The target was a pyridoxamine 5'-phosphate oxidase-like domain-containing protein from Methanimicrococcus, and the starting design was a 93-residue minibinder that lay against it using a four-stranded sheet and its second helix. All structures and binding outcomes here came from computation, and none was measured.

Target sequence: MEYLPDYTRILKQGGIIALATSVNDKPNVRIVNYCCDETNPSVLYFATGFDSGKISELEENESAAFTTIPKSHDDTPHVRAYNASVCKSELFLNDVKDLFLAHSPGLAETFEMIGDSLSVYEIHVKDADVIVDMLEIGKVSFN

Starting design: GIEINYLDGDVAVSMEADTADQAQQILDVIEEFVNENPDSIEGVKVFSKIDEEKNKLIILVIVLFKPDSPIQVELQIQLTDLLQEKDEEIESQ

In silico complex, binder last:
Amino acid sequence: MEYLPDYTRILKQGGIIALATSVNDKPNVRIVNYCCDETNPSVLYFATGFDSGKISELEENESAAFTTIPKSHDDTPHVRAYNASVCKSELFLNDVKDLFLAHSPGLAETFEMIGDSLSVYEIHVKDADVIVDMLEIGKVSFN
Amino acid sequence: GIEINYLDGDVAVSMEADTADQAQQILDVIEEFVNENPDSIEGVKVFSKIDEEKNKLIILVIVLFKPDSPIQVELQIQLTDLLQEKDEEIESQ
């Protein structure tokens, strides 16, 4: 894939996404912290908890989409995953904790204090746009 | 200083405080924000510990958003901005 290096770099440098899910054709969008292992770039991880009803939404409909959130007002590089799925991970937070902290060091105290209450979910990207800059846009597919 | 993170839409605010007054100023912003948005916020959870190496109080506040709030993302951003502005104000004192 021609744009896989750019896709991987953009995800590695980020730490938050706007994640879109839906239940019964009703979409929902929220901000989540994520992490990604650059050796398996089609899979992102995020953590959720607190029995807020969001967990049941993820389990009813696996279809998802996301965009990375730019770090600044002059932020051209981003990834737009328009075809993805979400599932509960077999991993525990401690299995991916260091990966989360590489993306978002500020999570350290949160994970120490409440990490035992968090579950890990996976986002499996199937198709994404890769925006390298205003003049260069590509695609990746993991089908 | 403070750290702000997002746990599947809920806002996690971690603070390391030198004084009770600094911690209280941040907590007051959170309390006012929660009181102004009752239709969108389900509740708040508060955790604390002592960092014995630094001899500092660590406070974690989780602002729980109602999952069907139509302005959830807007409120996540507004709270983040308010807290960052307040933290900068405190650090400049």
């Amino acid at each position: 894939m021609e744009y896989l290096p750019d896709y991987t770099r953009i995800l590695k440098q980020g730490g938050i996404i706007a994640l879109a899910t839906s239940v019964n054709d009703k979409p929902n969008v929220r901000i989540v912290n994520y992490c990604c292992d650059e050796t398996n770039p089609s899979v992102l991880y995020f953590a959720t908890g607190f029995d807020s009803g969001k967990i049941s939404e993820l389990e009813e409909n696996e279809s998802a989409a996301f965009t990375t959130i730019p770090k600044s007002h002059d932020d051209t590089p981003h990834v737009r995953a328009y075809n993805a799925s979400v599932c509960k991970s077999e991993l525990f937070l401690n299995d991916v904790k260091d990966l989360f902290l590489a993306h978002s060091p500020g999570l350290a105290e949160t994970f120490e204090m409440i990490g035992d209450s968090l579950s890990v979910y996976e986002i499996h990207v199937k198709d994404a746009d890769v925006i390298v800059d205003m003049l260069e846009i590509g695609k990746v597919s993991f089908n | 200083g403070i750290e702000i993170n997002y746990l599947d839409g809920d806002v996690a605010v971690s603070m390391e405080a030198d004084t009770a007054d600094q911690a209280q100023q941040i907590l007051d912003v959170i309390e006012e924000f929660v009181n102004e948005n009752p239709d969108s916020i389900e509740g708040v959870k508060v955790f604390s510990k002592i960092d014995e190496e630094k001899n500092k109080l660590i406070i974690l506040v989780i602002v729980l958003f109602k999952p069907d709030s139509p302005i959830q993302v807007e409120l996540q951003i507004q709270l983040t901005d308010l807290l960052q502005e307040k933290d900068e104000e405190i650090e400049s004192q």

The binder's first strand ran alongside the target's Ile31 to Asn33, hydrogen-bonding through the backbone at Tyr6 and Gly9. Nearby, the binder's Asp8 and Asp10 formed salt bridges with the target's Arg30 and Lys54. Strands 3 and 4 faced the target's Phe50 and a helix carrying Glu109 to Ile114, while the binder's second helix covered the target's Val29 to Ile31. Each round mutated the current lead, the best design up to that point, and was compared with it.

Round 1 combined Y6D in the first strand with V73W in the second helix. Tyr6 had rested against the target's Ile16, Ile31 and Val32, and Val73 against Val29, Arg30 and Ile31. The variant was a poorer predicted binder. Of those side-chain contacts, Asp6 kept only Ile31, while Trp73 touched Ile31 and the target's Ile69. A carboxylate probably suited the hydrophobic patch badly, though the bulky tryptophan may also have contributed.

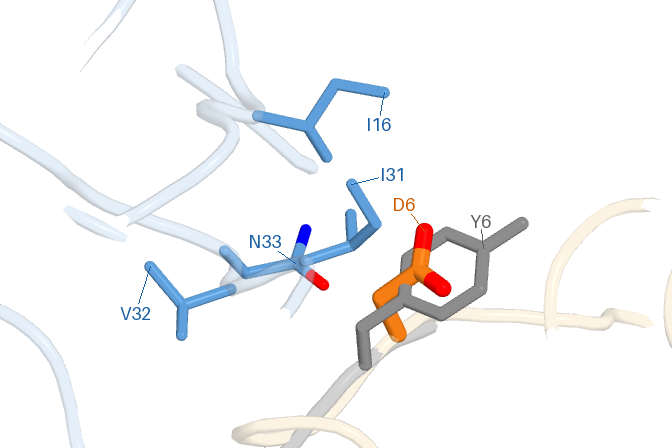
Y6D beside the target's Ile16, Ile31, Val32 and Asn33, with the old side chain gray, the new one orange and target residues blue. These views use one predicted model apiece and draw its polar contacts as dashes; the description keeps to bonds found in a majority of the models.

Round 2 made I58N and L60T in strand 4, where Ile58 had touched the target's Glu109 and Leu60 had covered Thr110, Met113 and Ile114. Predicted affinity was lower. Asn58 still met Glu109, but Thr60 reached only Met113, and the binder's Lys49 lost its salt bridge to Glu109. Despite new contacts from the binder's Ser14, the two polar replacements likely left the target helix less well covered.

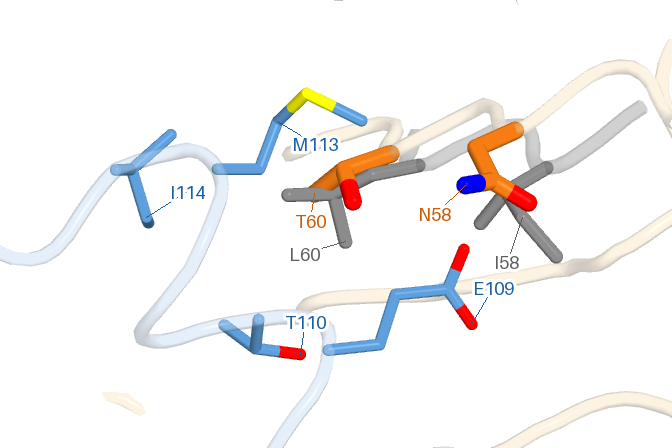
L60T and I58N with the target's Glu109, Thr110, Met113 and Ile114.

Round 3 paired Y6L, at the Ile16, Ile31 and Val32 patch, with I62L in strand 4, where isoleucine had contacted the target's Phe50 and Ile114. This design was inferior by the score. Leu62 kept both partners, whereas Leu6 held its backbone bonds but lost Ile16 and Val32. That pointed toward position 6, without separating the two mutations.

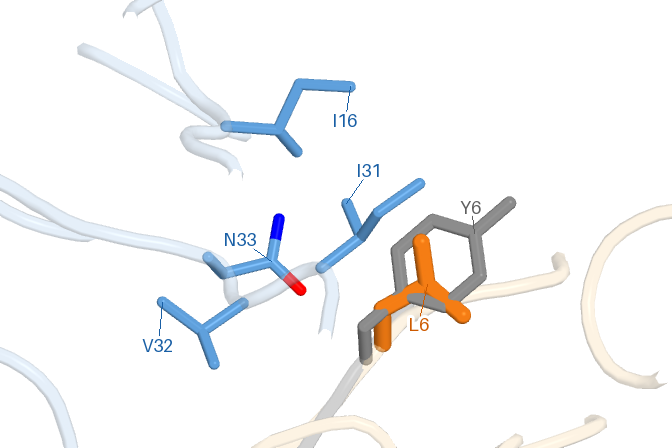
Y6L with the target's Ile16, Ile31, Val32 and Asn33.

In round 4 the mutation was Q72E, at a second-helix glutamine that had only grazed the target's Asn28 and Arg30. Predicted affinity was about the same, and the lead stayed. Glu72 formed a salt bridge with the target's Lys54, while the binder's Asp8 lost a hydrogen bond to Thr48. Lys54 already had Asp10 as a partner, so a second acid may have added little.

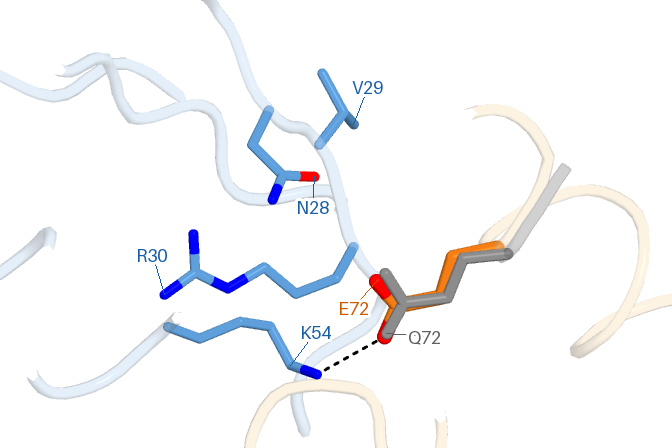
Q72E near the target's Asn28, Val29, Arg30 and Lys54.

Round 5 tested L7Y on the first strand, where leucine had leaned on the target's Leu118. The result was a poorer predicted binder. Tyr7 reached Phe50 and Thr110 as well as Leu118, but the binder's Asn5 lost its hydrogen bond to the target's Asn33. The larger ring may have nudged the strand out of position, offsetting the extra contacts.

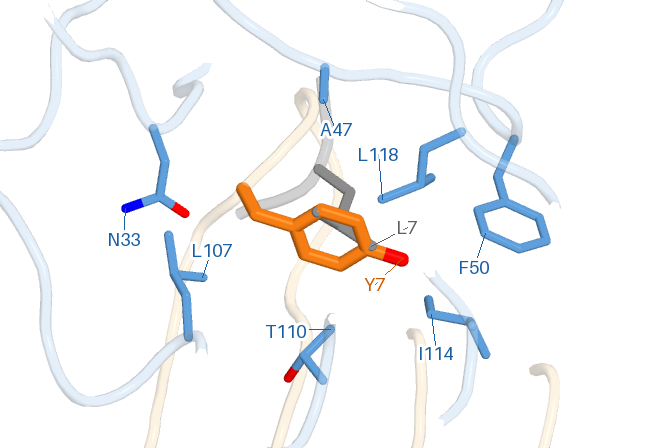
L7Y among target residues including Phe50, Thr110 and Leu118.

Round 6 brought Y6W together with F65M. Tyr6 had covered the target's Ile16, Ile31 and Val32, while Phe65 in strand 4 had merely brushed Lys54. By the score, the variant was level with the current lead and was not adopted. Trp6 kept Ile31, Val32 and the backbone bonds to Asn33, and Met65 remained peripheral. A large aromatic could apparently stand in for tyrosine, even without Ile16.

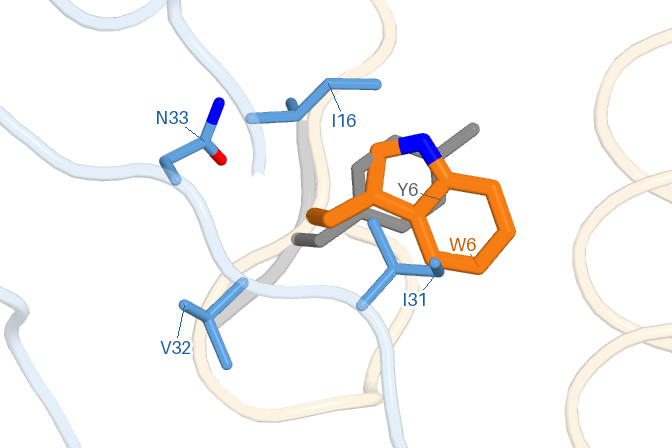
Y6W with the target's Ile16, Ile31, Val32 and Asn33.

Round 7 changed neighbours with Y6F and L7A, whose original side chains had met the target's Ile16, Ile31 and Val32 and its Leu118, respectively. Predicted affinity was far lower. Phe6 retained only Ile31 from its patch and lost the backbone-to-backbone bond with Asn33, and Ala7 no longer reached Leu118. Weakening two adjacent anchors probably loosened the strand, so the loss could not be assigned to the missing hydroxyl alone.

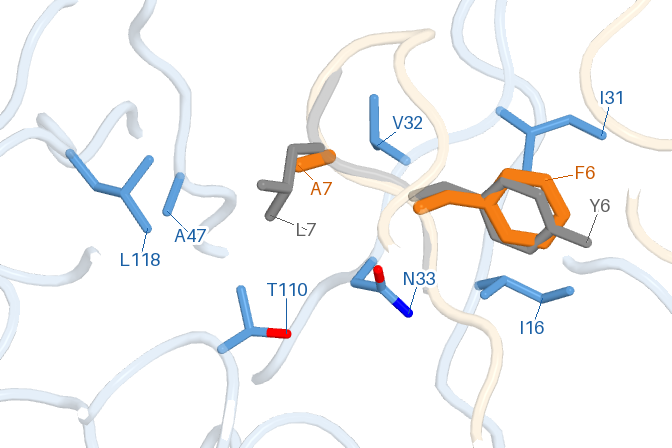
Y6F and L7A with target residues including Ile16, Ile31, Val32, Asn33 and Leu118.

Round 8 introduced F47Y in strand 3, where phenylalanine had sat against the target's Ile114. The design was a comparable predicted binder, so the lead was unchanged. Tyr47 made the same contact, suggesting that the hydroxyl found neither a partner nor an obstacle.

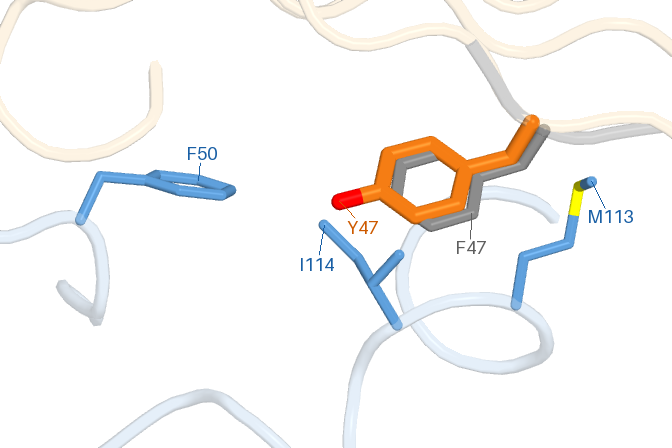
F47Y near the target's Phe50, Met113 and Ile114.

For round 9 the mutations were L60I and Q76R. Leu60 had spanned the target's Thr110, Met113 and Ile114, and Gln76 in the second helix had lain against Ile31. The pair proved inferior by the score. Ile60 exchanged Ile114 for Glu109, and Arg76 hardly reached Ile31. Each gave up a hydrophobic partner, and either could have been responsible.

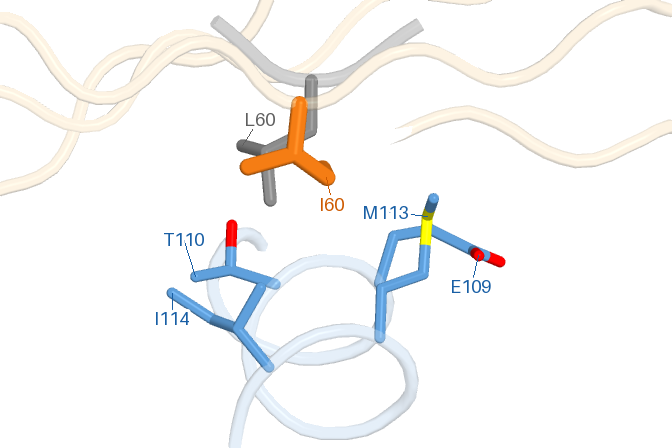
L60I with the target's Glu109, Thr110, Met113 and Ile114.

Round 10 made D10Y in strand 2, replacing the aspartate that had paired with the target's Lys54. Predicted affinity came out lower. Tyr10 touched Gly49 and hydrogen-bonded to the backbone of Phe50, but the salt bridge was gone, as were backbone bonds from the binder's Gly9 to Ile31 and Pro67 to Asn28. A small acid seemed to suit this spot beside the lysine better than a neutral ring.

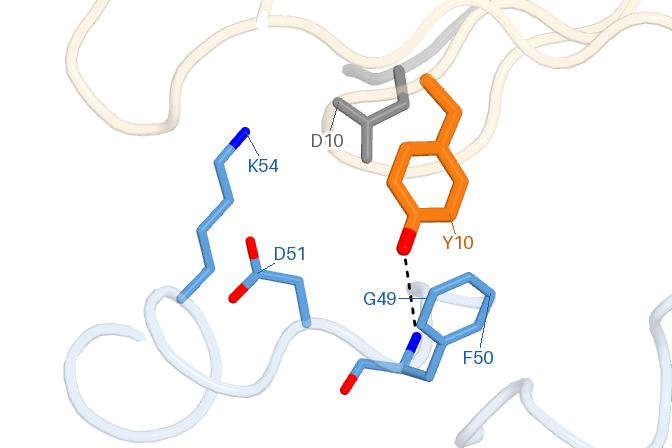
D10Y near the target's Gly49, Phe50, Asp51 and Lys54.

Round 11 reversed a charge in the second helix with E85K, at a residue that had made no lasting contact with the target. Predicted affinity was essentially unchanged, and the mutation was left behind. Lys85 also stayed clear of the target, which probably explained why its charge mattered little.

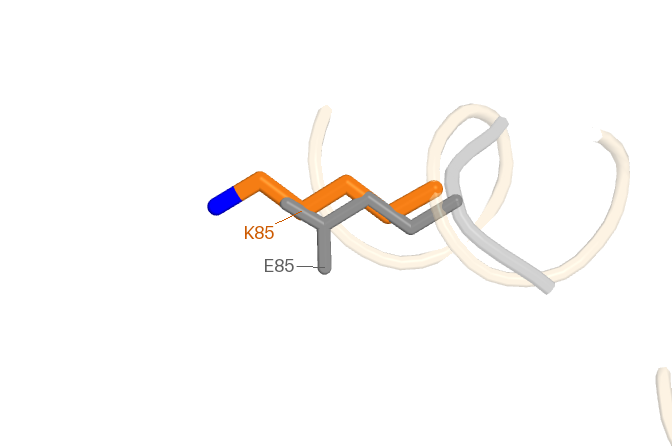
E85K, with no target residue close enough to be drawn.

Round 12 tried Q72I at the glutamine that had skimmed the target's Asn28 and Arg30. This was a better predicted binder and became the current lead. Ile72 settled against Arg30, with no other contact changing. Arginine has a hydrocarbon stretch below its charged tip, and isoleucine plausibly covered it, something neither glutamine nor glutamate had done firmly.

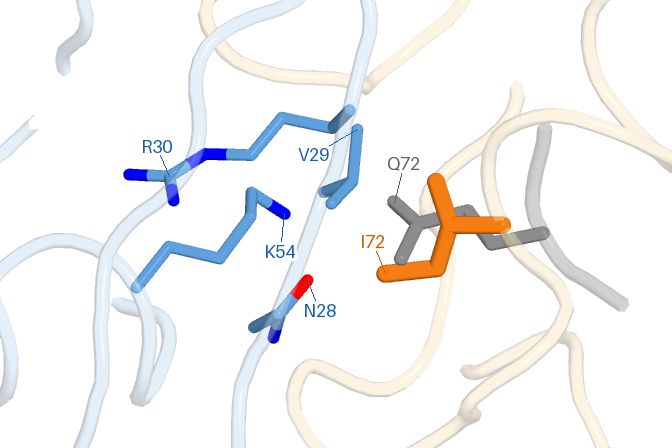
Q72I near the target's Asn28, Val29, Arg30 and Lys54.

Round 13 applied Y6L alone to the Ile72 design, again replacing the ring over the target's Ile16, Ile31 and Val32. The variant was inferior by the score. Leu6 kept both isoleucines and its backbone bonds but missed Val32, and the binder's Asn5 lost its bond to Asn33. Hydrophobicity alone was evidently not enough. Every poorer variant at position 6 had lost that residue's contact with Val32, which tryptophan had preserved.

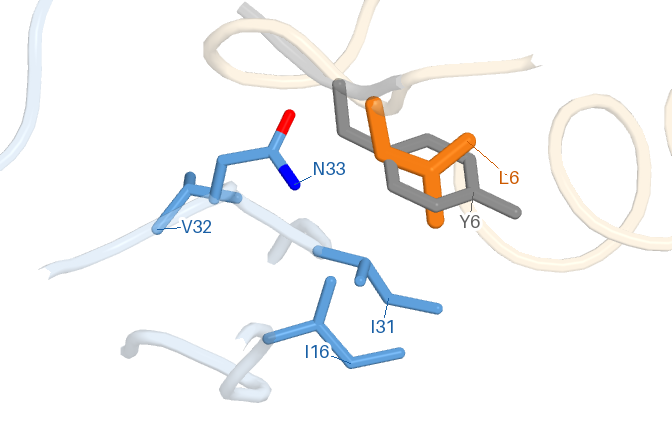
Y6L beside the target's Ile16, Ile31, Val32 and Asn33.

Round 14 shortened two side chains with E3D and V73A. Glu3 in the first strand had touched the target's Gly106, and Val73 had covered Val29, Arg30 and Ile31. Predicted affinity was higher, and both mutations were carried forward. Asp3 kept Gly106, Ala73 made only light contacts, and the binder's Ser69 gained a backbone hydrogen bond to the target's Asn28. The smaller residue may have let the helix and its preceding loop sit closer, although neither mutation was tested alone.

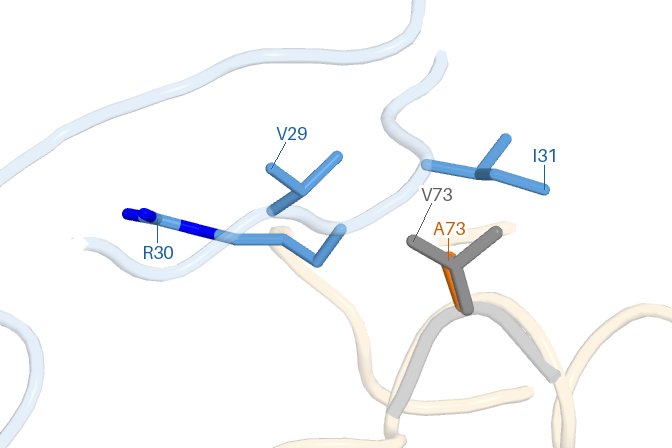
V73A with the target's Val29, Arg30 and Ile31.

Round 15 placed I58M in strand 4, where isoleucine had met the target's Glu109. The score put it on a par with the current lead, which was retained. Met58 made the same contact, so this position seemed to accept a flexible nonpolar chain as readily as a branched one.

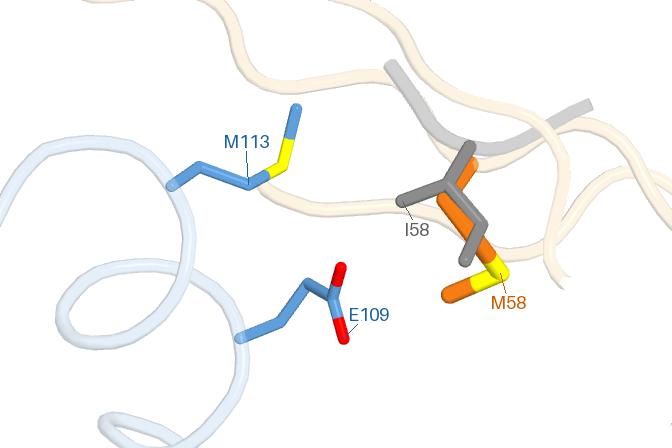
I58M near the target's Glu109 and Met113.

Round 16 joined F47D with L64Y. Phe47 had contacted the target's Ile114, and Leu64 in strand 4 had touched Phe50. The variant was a similar predicted binder and was not kept. Asp47 shifted to Met113, and Tyr64 to Asp51 and Ser52. Both positions may have been forgiving, or a gain at one may have masked a loss at the other.

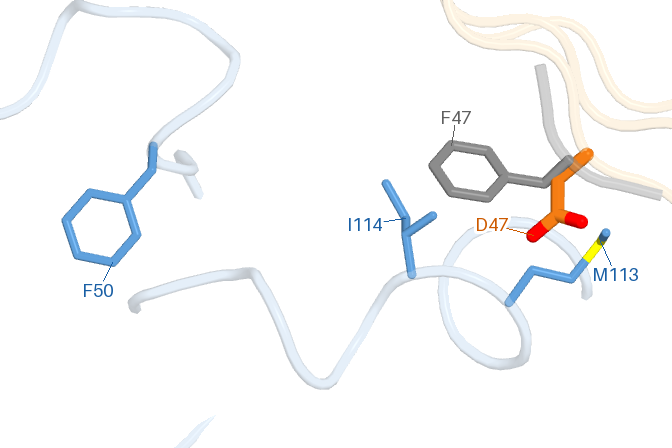
F47D near the target's Phe50, Met113 and Ile114.

Round 17 consisted of A17Y in a loop and D21E in the first helix, neither original residue having had a persistent target contact. The design was superior by the score and took over as the current lead. Both new residues also stayed off the target, and the hydrogen bonds from the binder's Asp8 to Thr48 and Gly9 to Ile31 dropped out. The contacts did not explain the gain, and an effect on the binder's own fold was only a guess.

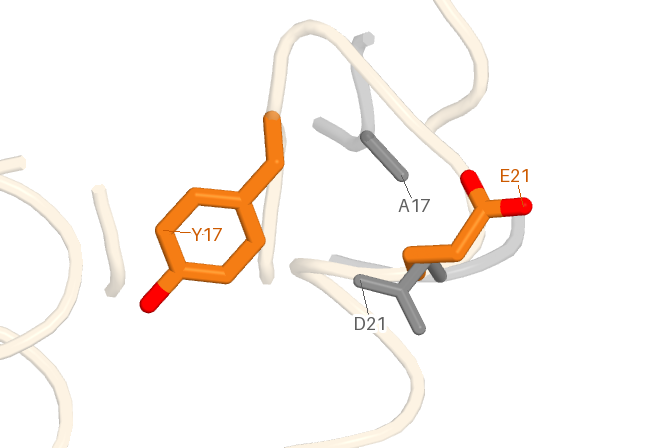
A17Y and D21E, with no target residue close enough to be drawn.

Round 18 made K45L and P67F. Lys45 in strand 3 had lain against the target's Phe50, and Pro67, in the loop before the second helix, against Lys54. Predicted affinity fell. Leu45 kept Phe50, Phe67 added Asn28 and Arg30, and the two hydrogen bonds lost in the previous round returned. However, the binder's Ser69, Ile72 and Ala73 lost contacts with Asn28, Arg30 and Val29, respectively. The ring probably displaced this segment, though K45L could not be ruled out.

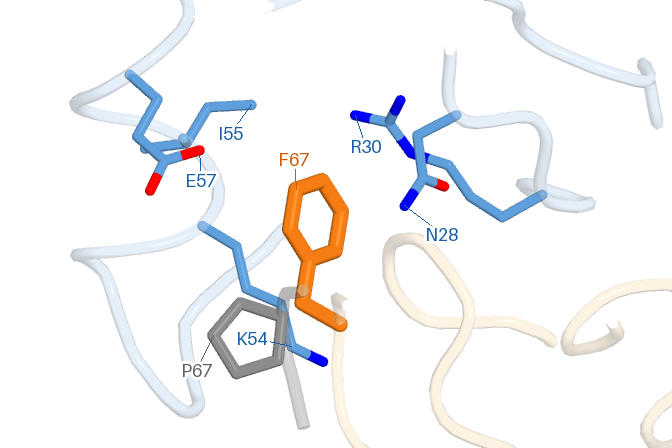
P67F with target residues including Asn28, Arg30 and Lys54.

Round 19 tested L64M, at a leucine that by then only grazed the target's Phe50. Predicted affinity held about steady, and the lead stood. Met64 made no consistent target contact, although the bond from the binder's Gly9 to Ile31 reappeared. Position 64 seemed too peripheral for this swap to matter.

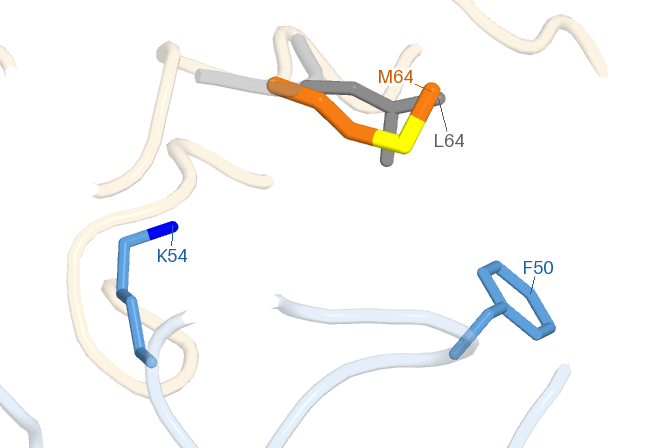
L64M near the target's Phe50 and Lys54.

The best design overall was the round 17 lead, carrying E3D, A17Y, D21E, Q72I and V73A. It was a far better predicted binder than the start, and its interface was modelled with confidence.

Final design: GIDINYLDGDVAVSMEYDTAEQAQQILDVIEEFVNENPDSIEGVKVFSKIDEEKNKLIILVIVLFKPDSPIIAELQIQLTDLLQEKDEEIESQ

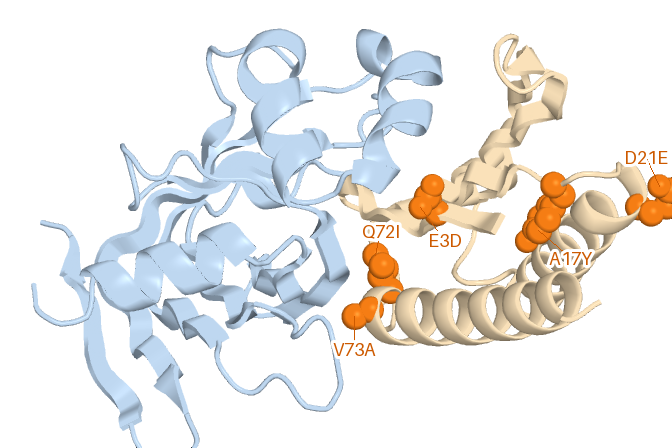
The whole final complex, with the target pale blue, the binder pale orange and the side chains that differ from the start as orange spheres.

For this target, the predictions favored a first strand bonded to the target's Asn33, with tyrosine at binder position 6 covering Ile16, Ile31 and Val32, and leucine at 7 against Leu118. Tryptophan at 6 appeared tolerable, but leucine there and tyrosine at 7 were disfavored, and Y6F with L7A gave the largest predicted loss. Aspartates at 8 and 10 complemented the target's Arg30 and Lys54, and trading the latter for a ring was unfavorable.

Across the sheet, the best design kept Leu60 and Ile62 over the target's hydrophobic helix face and Phe50, with Lys49 pairing with Glu109 and Glu112. Both variants that replaced Leu60 lost its Ile114 contact and scored lower, though each carried a second mutation. Binder positions 47, 58 and 64 accepted some substitutions without a predicted gain.

Along the target's Asn28 to Ile31, the predictions favored isoleucine at binder position 72 against Arg30, the best-isolated gain. On less direct evidence, they also favored a small residue at 73 and keeping Pro67 and Gln76, with bulky rings at 67 and 73 best avoided. Added contacts that came at the expense of existing ones often brought no predicted benefit.